Q: A tryptophan sits in a loop of the target, a bacterial DUF2958 domain-containing protein, where several side chains from a nanobody's CDR3 meet it. What does this site want from a binder?

The target sequence is: MKLLSDEQAEKLPPLYATENIATKDKIVKIKFFTPDSNWTWYAVEYDKNEKIFFGFVNGHYPEWGYFSLEELEQIKGPLGLHIERDIHFKEQPFGQIKELQ

The starting nanobody is: EVQLVESGGGLVQPGGSLTLSCAASGFTISNYAFAWYRQAPGKKRELVAGIFSSGSTKYMDSVKGRFTISRDNAKNSVYLQMNSLRAEDTAVYYCATDNPFRSDFRDLTGFWILWGQGTLVTVSS

Predicted starting complex, target first:
Amino acid sequence: MKLLSDEQAEKLPPLYATENIATKDKIVKIKFFTPDSNWTWYAVEYDKNEKIFFGFVNGHYPEWGYFSLEELEQIKGPLGLHIERDIHFKEQPFGQIKELQ
Amino acid sequence: EVQLVESGGGLVQPGGSLTLSCAASGFTISNYAFAWYRQAPGKKRELVAGIFSSGSTKYMDSVKGRFTISRDNAKNSVYLQMNSLRAEDTAVYYCATDNPFRSDFRDLTGFWILWGQGTLVTVSS
């Protein structure tokens, strides 16, 4: 499954574009998740040339940071399942994501 | 120390049964998916069976109906019941789950999956 379409990539602001926006107000545009593990990625910014996101990663430790599209496409969980994009996730401010509260 | 320890392997005749155990230590398995893999000499490691934290299971085609994966969260263990064993089931069997101490999600070299050391199953007359 292709994790990021060209259309979706165009809708993400470039890296650092939201640096002056408070964390709770940053718009999360895309959610990725592991179907056979407990990891989720919430993408706010994207660099199309480097294929690097900035966003929130909820794995063993919740943290903001950078993550690679190409690495997400390569990851397989313990049952051999690839990471998926949550097609039901609607873009919203980070502070309003109920599953993180 | 975080680790997975497999046990229950051994020599068995065709048609026989074995139960493999995977004991986890250093973390609680309740929210982790687990898988059994096997590797025969000269072959690639292959997925045999998996169990999600929800309890849902999946199996490779050649073991469906013969093998059953299960979990016991109270004993912090995962099991593989192997029935109607065949010579082609001969392999080292490995338990696998997410590495519970992985913190670097940008570097996938060698630590994304926590593996046990394996237990040998030999099916021979």
């Amino acid at each position: 499954m292709k994790l990021l379409s060209d259309e979706q990539a165009e809708k993400l602001p470039p890296l650092y574009a939201t640096e002056n926006i408070a964390t709770k107000d940053k718009i999360v545009k895309i959610k990725f998740f592991t179907p056979d593990s407990n990891w989720t990625w919430y993408a706010v910014e994207y660099d199309k040339n480097e294929k690097i996101f900035f966003g929130f990663v909820n794995g063993h430790y919740p943290e903001w940071g950078y993550f690679s599209l190409e690495e997400l496409e390569q990851i397989k969980g313990p049952l051999g399942l690839h990471i998926e994009r949550d097609i039901h996730f609607k873009e919203q401010p980070f502070g309003q994501i109920k599953e993180l509260q | 120390e975080v680790q997975l320890v497999e046990s229950g392997g051994g020599l068995v005749q065709p048609g026989g049964s074995l139960t493999l155990s995977c004991a986890a230590s250093g973390f609680t398995i309740s929210n982790y998916a687990f898988a059994w893999y096997r590797q025969a000499p000269g072959k690639k490691r292959e997925l045999v069976a998996g169990i999600f934290s929800s309890g849902s299971t999946k199996y490779m085609d050649s073991v469906k109906g013969r093998f059953t994966i299960s979990r016991d969260n109270a004993k912090n263990s995962v099991y593989l019941q192997m029935n109607s064993l065949r010579a082609e089931d001969t392999a080292v069997y490995y338990c696998a789950t997410d590495n519970p101490f992985r913190s670097d999600f940008r570097d996938l070299t060698g630590f994304w999956i926590l593996w046990g050391q394996g237990t040998l199953v030999t099916v021979s007359s």

A: Mutating the nanobody and comparing each result with the working design, the best so far, gives some clues. Every structure and outcome here is computed, and none is measured.

Q: Take asparagine in place of the binder's Tyr32 in CDR1, with valine in place of Asn99 and isoleucine in place of Leu108 in CDR3. Tyr32 and the Asn99 backbone contact target His60, while Leu108 rests on target Glu71 and Ile75. What happens?

A: Predicted binding is improved, and all three mutations enter the working design. The nanobody shifts, and Ile108 settles against target Ile52, Tyr66 and Phe67. Asn32 and Val99 only graze His60, but binder Asp98 gains hydrogen bonds to it and to the target's loop tryptophan, Trp39. The more hydrophobic surroundings probably suit Ile108, though no single mutation can take the credit.

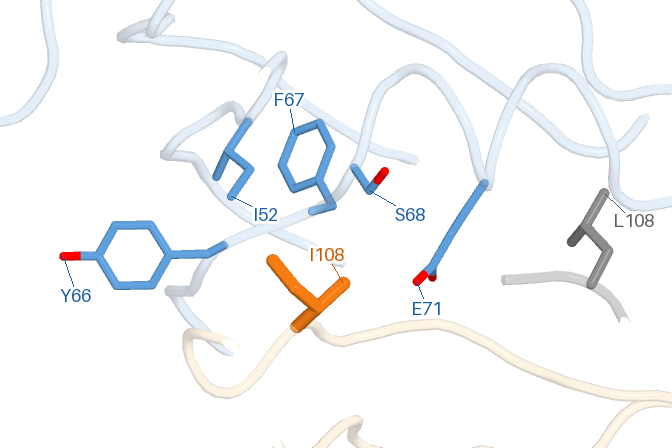
Isoleucine (orange) in place of Leu108 (gray, overlaid on the new pose), with target Ile52, Tyr66, Phe67 and Glu71 in blue. Throughout, dashed lines are the polar contacts of just the one model drawn; some don't hold up in repeat predictions, and the text doesn't count them.

Q: What about threonine in place of Asn32, which grazes target His60, and leucine in place of Phe101, a CDR3 residue with no lasting target contact?

A: The design is far less likely to bind, by the model, and has no reliable placement on the target. Such sparse original contacts do not explain the loss.

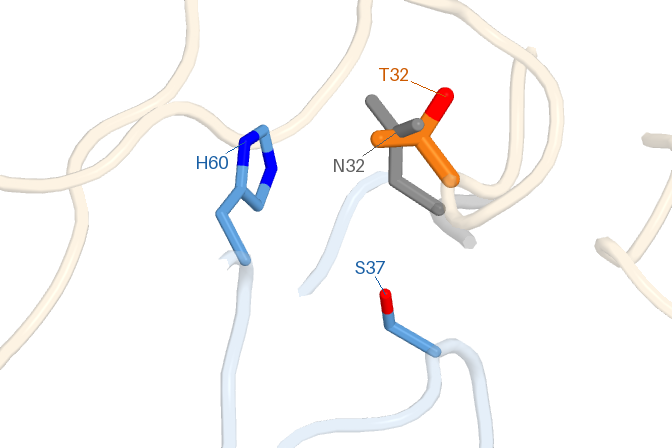
Threonine in place of Asn32, with target Ser37 and His60.

Q: Pro100 in CDR3 lies against target Trp39 and His60. How does glutamate in its place fare?

A: Predicted binding is essentially unchanged, so proline stays. Glu100 keeps both contacts but brings its negative charge near target Glu63. Binder Thr109 gains a hydrogen bond to Glu63 and loses touch with target Val57, so small effects may cancel.

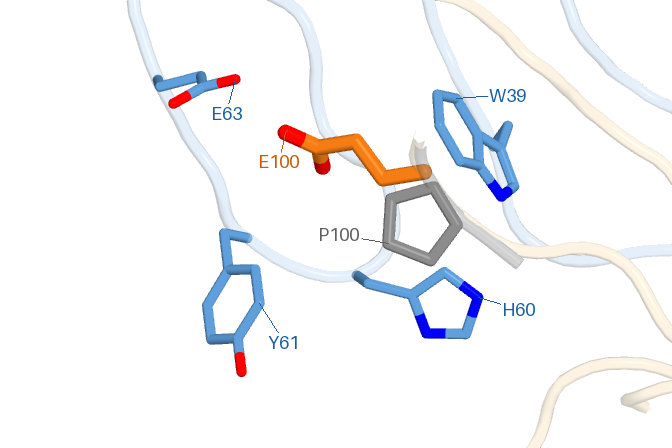
Glutamate in place of Pro100, with target Trp39, His60 and Glu63.

Q: Suppose tyrosine returns in place of Asn32, beside target His60, and leucine in place of Ile108, on the target's Phe67 patch. With them comes methionine in place of Phe111, a CDR3 residue nestled against target Trp39, Trp41, Ile75 and their neighbours.

A: That brings a large predicted loss, with no dependable pose. Tyr32 and Leu108 are both accommodated in the starting complex, so suspicion falls on losing the aromatic ring at 111, although the reversions may contribute.

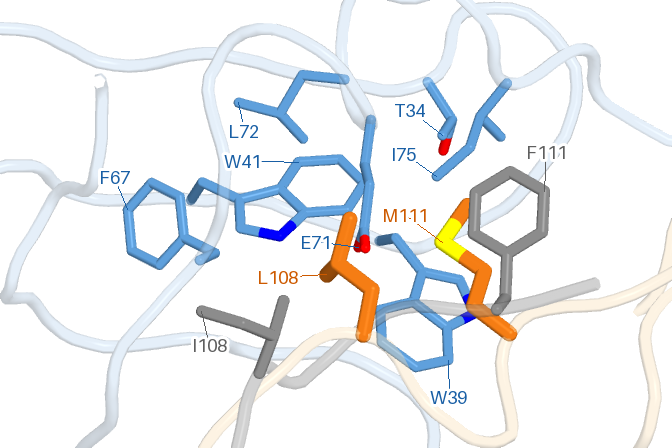
Methionine in place of Phe111 and leucine in place of Ile108, with target Trp39, Trp41, Phe67 and Ile75.

Q: And leucine in place of Phe101, with serine in place of Thr109? In CDR3, Phe101 has no steady partner, while Thr109 touches target Val57 and pairs its backbone with that of target Tyr66.

A: This design underperforms badly in silico, and its position is uncertain. Serine lacks a methyl group that may help packing. Leu101 also appears in an earlier large loss, so the phenylalanine might support the loop's shape, but neither mutation is isolated.

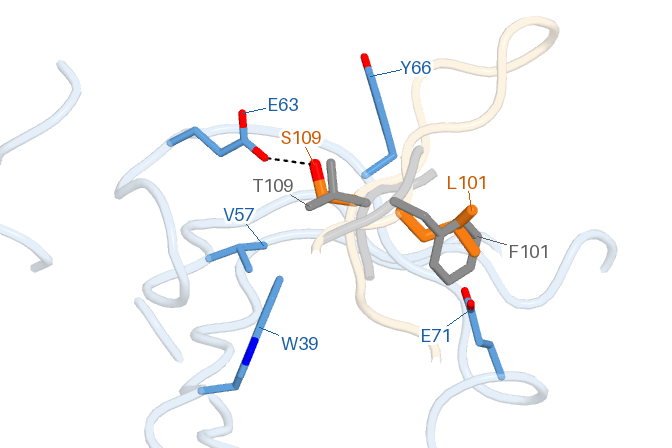
Serine in place of Thr109 and leucine in place of Phe101, with target Val57, Glu63 and Tyr66.

Q: Gly50 in CDR2 just brushes target Leu79. What does aspartate in its place do?

A: Predicted affinity decreases sharply, and no clear binding arrangement emerges. A charged side chain is probably hard to accommodate beside that leucine, where there may be little room.

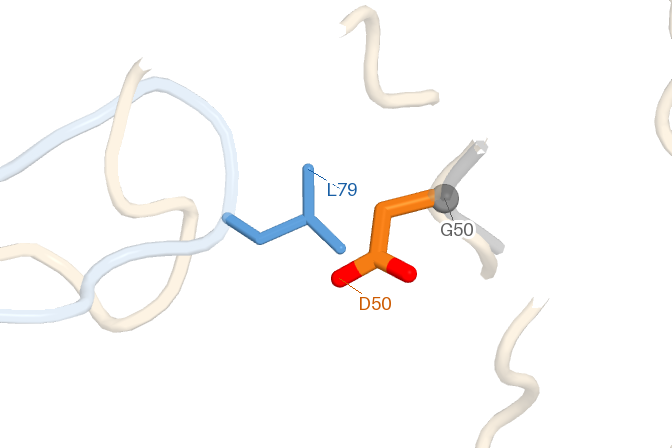
Aspartate in place of Gly50, overlaid on the earlier pose beside target Leu79.

Q: What of isoleucine in place of Pro100, against target Trp39 and His60?

A: Predicted binding is greatly reduced, leaving no trustworthy contacts to inspect. Since glutamate is tolerated, proline itself is not essential. Isoleucine branches right next to the backbone, which may not fit this part of the loop.

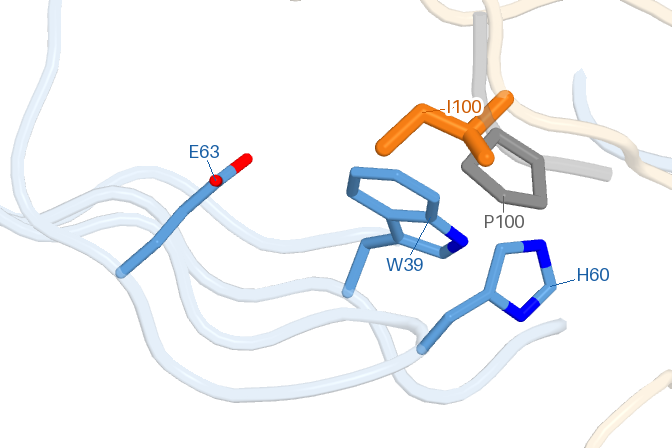
Isoleucine in place of Pro100, with target Trp39, His60 and Glu63.

Q: Consider methionine in place of Phe52 in CDR2, tyrosine in place of Asp98 and asparagine in place of Val99. Phe52 leans on target Asp36 and Leu79, Asp98 hydrogen-bonds to target Ser37, Trp39 and His60, and Val99 skims His60.

A: The predicted loss is large. The pose moves, though Met52 keeps the same partners and Asn99 brushes Trp39. Tyr98 spreads over the target's loops and bonds to Asp36, but the aspartate's hydrogen bonds are gone, as is the salt bridge from binder Arg102 to target Glu63. The added packing probably cannot replace these polar links.

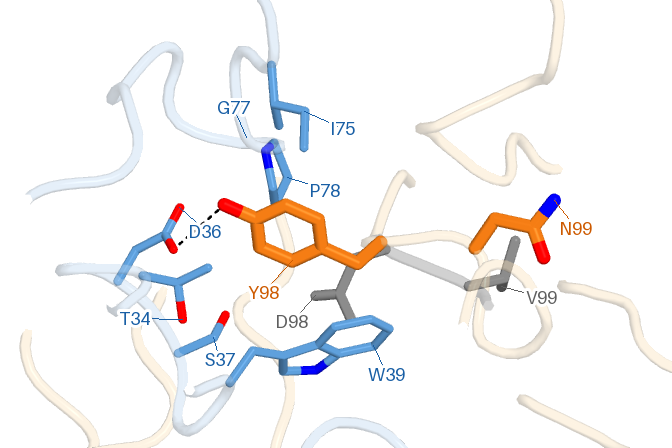
Tyrosine in place of Asp98 and asparagine in place of Val99, with target Asp36, Ser37, Trp39 and Pro78.

Q: Ala33 in CDR1 sits against target Ser37. How does leucine in its place compare?

A: By the model, it is much less likely to bind, and no pose is convincing. Alanine's methyl already reaches the target loop, so leucine probably crowds it.

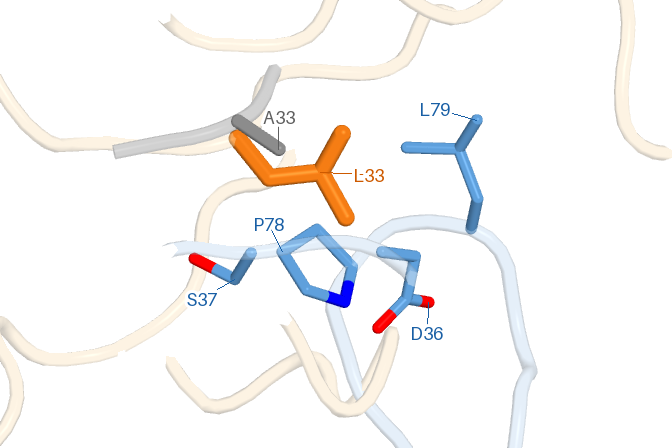
Leucine in place of Ala33, overlaid on the earlier pose with target Asp36, Ser37 and Pro78.

Q: What about glutamine in place of Asp98, tryptophan in place of Thr109 and isoleucine in place of Gly110? Asp98 holds its hydrogen-bond network, Thr109 meets target Val57 and Tyr66, and Gly110 lightly contacts target Trp39.

A: Predicted affinity decreases steeply, and the complex is poorly defined. Glutamine may be too long for the aspartate's network, and two bulky additions could distort CDR3, but their effects cannot be separated.

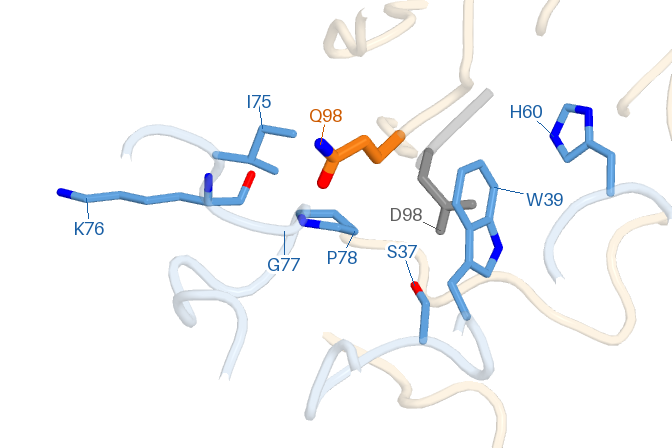
Glutamine in place of Asp98, with target Ser37, Trp39 and His60.

Q: And isoleucine in place of Thr109 alone, next to target Val57 and Tyr66?

A: It gives a large predicted gain and joins the working design. Ile109 keeps the backbone hydrogen bond to Tyr66 and lies against target Glu63 and Gly65 as well as Val57. Binder Ile108 also reaches target Ser68. Isoleucine retains threonine's branching, which favors an extended backbone, and its larger nonpolar surface probably covers the target's strands better.

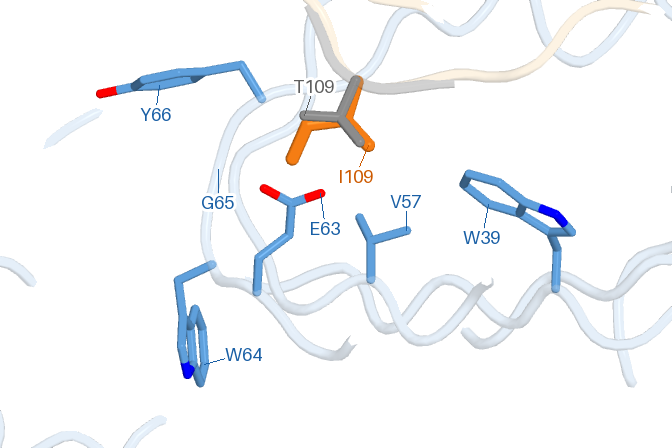
Isoleucine in place of Thr109, with target Val57, Glu63, Gly65 and Tyr66.

Q: Take phenylalanine in place of Lys58 in CDR2, with asparagine in place of Ala96 and histidine in place of Phe111 in CDR3. Lys58 rests on target Leu79, Ala96 grazes target Pro78, and Phe111 sits by the target's tryptophans.

A: The design falls far short in silico, with no settled pose. Histidine is smaller and more polar than phenylalanine and may fill that hydrophobic hollow poorly, though the other mutations could also be responsible.

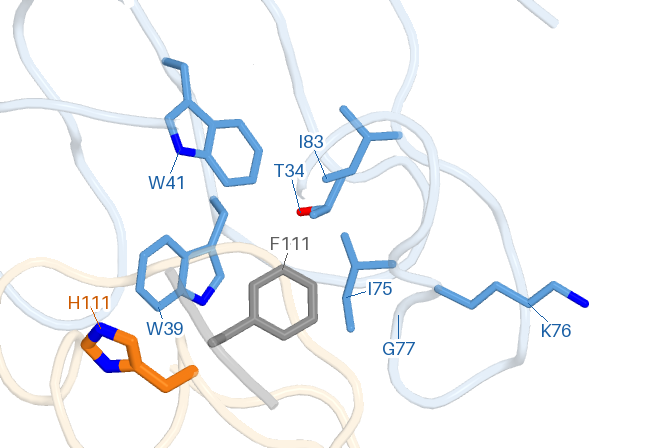
Histidine in place of Phe111, overlaid on the earlier pose with target Trp39, Trp41 and Ile75.

Q: In CDR3, Arg102 forms a salt bridge with target Glu63, and Gly110 skims target Trp39. What follows from glutamate in place of Arg102 and proline in place of Gly110?

A: Predicted binding is strongly reduced. Both new residues make only glancing contact, and binder Arg106 also loses its salt bridge to target Glu50. Glutamate probably repels Glu63, while proline may restrict the loop's backbone.

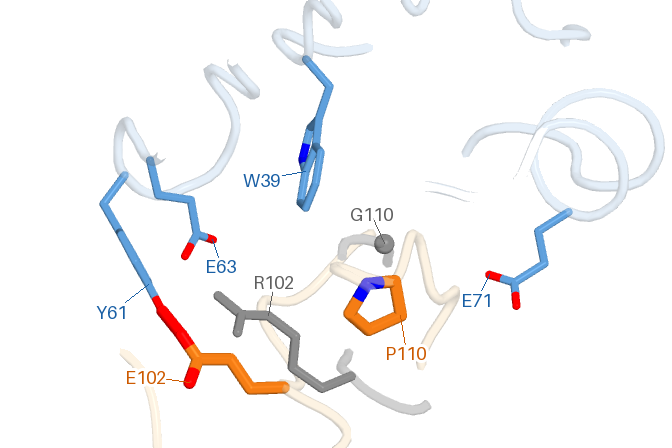
Glutamate in place of Arg102 and proline in place of Gly110, with target Trp39, Tyr61, Glu63 and Glu71.

Q: How about arginine in place of Ala33, isoleucine in place of Asp98 and threonine in place of Val99? Between them, the old residues contact target Ser37, Trp39, His60 and Pro78.

A: There is a large predicted loss and no credible placement. Arginine may crowd Ser37, as leucine seems to, and isoleucine's side chain cannot make the aspartate's hydrogen bonds. Either could account for it.

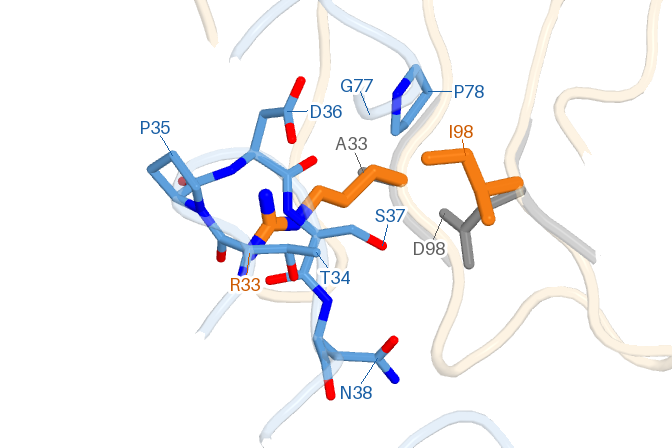
Arginine in place of Ala33 and isoleucine in place of Asp98, overlaid on the earlier pose with target Asp36, Ser37 and Pro78.

Q: What does tyrosine in place of Arg102, the partner of target Glu63, do?

A: Predicted affinity holds about level, and arginine stays. Tyr102 lies against Glu63 and hydrogen-bonds to it, which plausibly compensates for the salt bridge. A positive charge seems dispensable here.

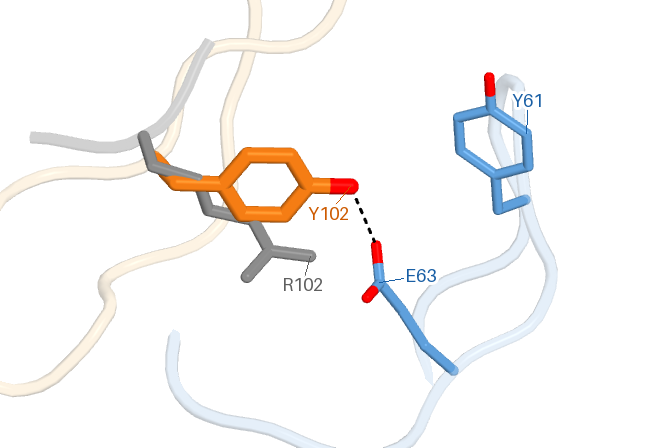
Tyrosine in place of Arg102, with target Tyr61 and Glu63.

Q: Consider glycine in place of Ala33, against target Ser37, and glycine in place of Asp107, a CDR3 residue that hardly reaches target Tyr66.

A: This outperforms the working design in silico, and both mutations are kept. The Gly33 backbone hydrogen-bonds to Ser37, and binder Ser53 bonds to that serine's backbone. Gly107 remains peripheral, while binder Phe111 gains contact with target Ile83. Removing the methyl may let the loops fit closer, though binder Asn31 loses its bond to target Asn38, and either glycine could drive the gain.

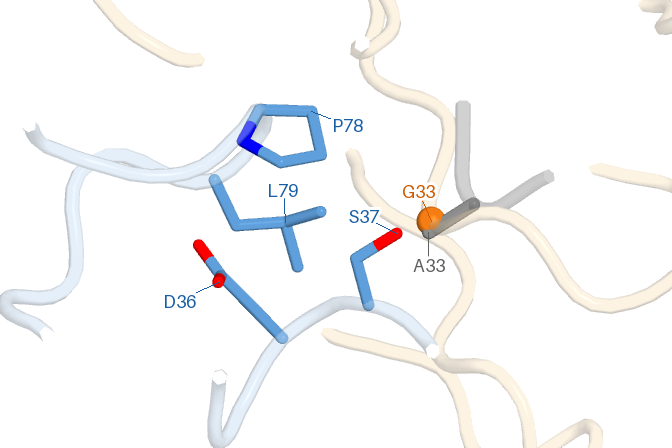
Glycine in place of Ala33, with target Asp36, Ser37 and Pro78.

Q: And asparagine in place of Asp98, leucine in place of Arg102 and methionine in place of Ile108? These positions hold the hydrogen bonds around target Trp39, the bridge to target Glu63 and the packing around target Phe67.

A: The model makes this design far less likely to bind. Asn98 keeps a bond to target Ser37 but none to Trp39 or His60, and Leu102 scarcely meets Glu63. Met108 retains its partners, so the lost polar interactions are the likelier cause.

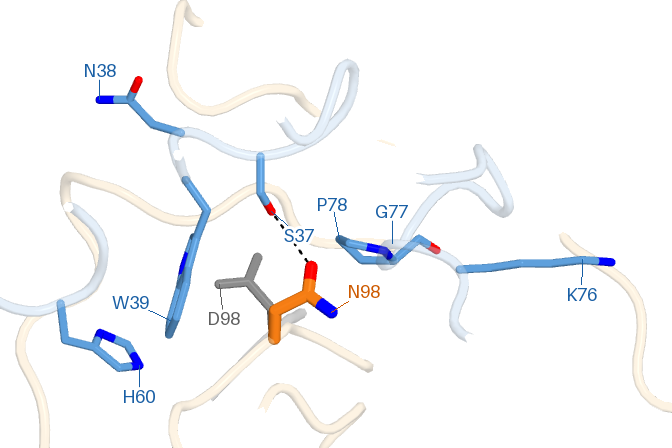
Asparagine in place of Asp98, with target Ser37, Trp39 and His60.

Q: Asn31 in CDR1 now only brushes target Asn38. What about leucine in its place?

A: Predicted binding is about the same, and asparagine stays. Leu31 makes equally faint contact, suggesting that this side chain matters little.

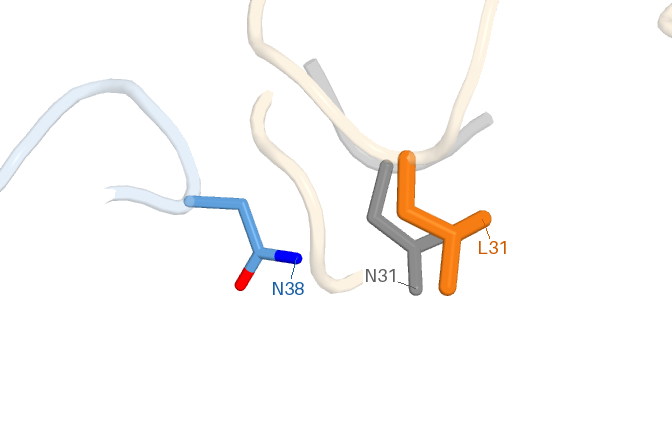
Leucine in place of Asn31, with target Asn38.

Q: Which design comes out best overall?

A: The one carrying Asn32, Gly33, Val99, Gly107, Ile108 and Ile109. Its predicted binding is far better than the starting nanobody's, and its interface is modelled with confidence.

Its sequence is: EVQLVESGGGLVQPGGSLTLSCAASGFTISNNGFAWYRQAPGKKRELVAGIFSSGSTKYMDSVKGRFTISRDNAKNSVYLQMNSLRAEDTAVYYCATDVPFRSDFRGIIGFWILWGQGTLVTVSS

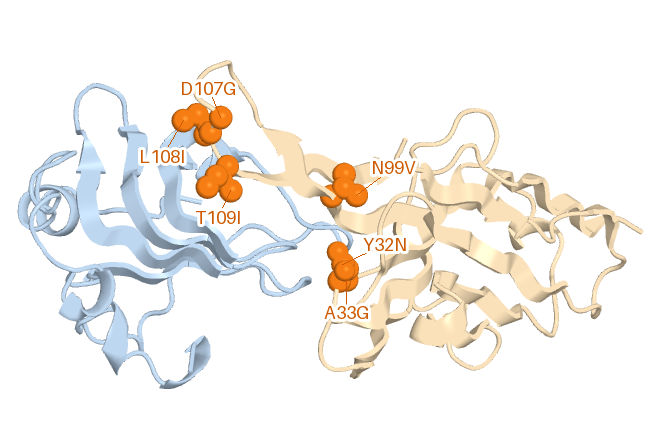
The final complex, with the target pale blue, the binder pale orange and side chains that differ from the start as orange spheres.

Q: So what does this target want from a binder?

A: The predictions favor a CDR3 that combines hydrophobic packing with precise hydrogen bonds. Isoleucine at 109, covering target Val57 and Gly65 while pairing with the Tyr66 backbone, is the clearest single gain. Nonpolar Ile108 suits the target's Ile52 and Phe67, and aromatic Phe111 fits against its Trp39 and Trp41.

Among the binder's polar residues, they favor aspartate at 98, linking target Ser37, Trp39 and His60, and a hydrogen-bond donor at 102, arginine or tyrosine, for target Glu63. Every design replacing Asp98 or Phe111 shows a large predicted loss, although each carries other mutations too.

Small residues are favored at binder positions 33 and 50, facing target Ser37 and Leu79. By the model, the things to avoid are bulk at 33, aspartate at 50, isoleucine at 100 and probably a negative charge at 102.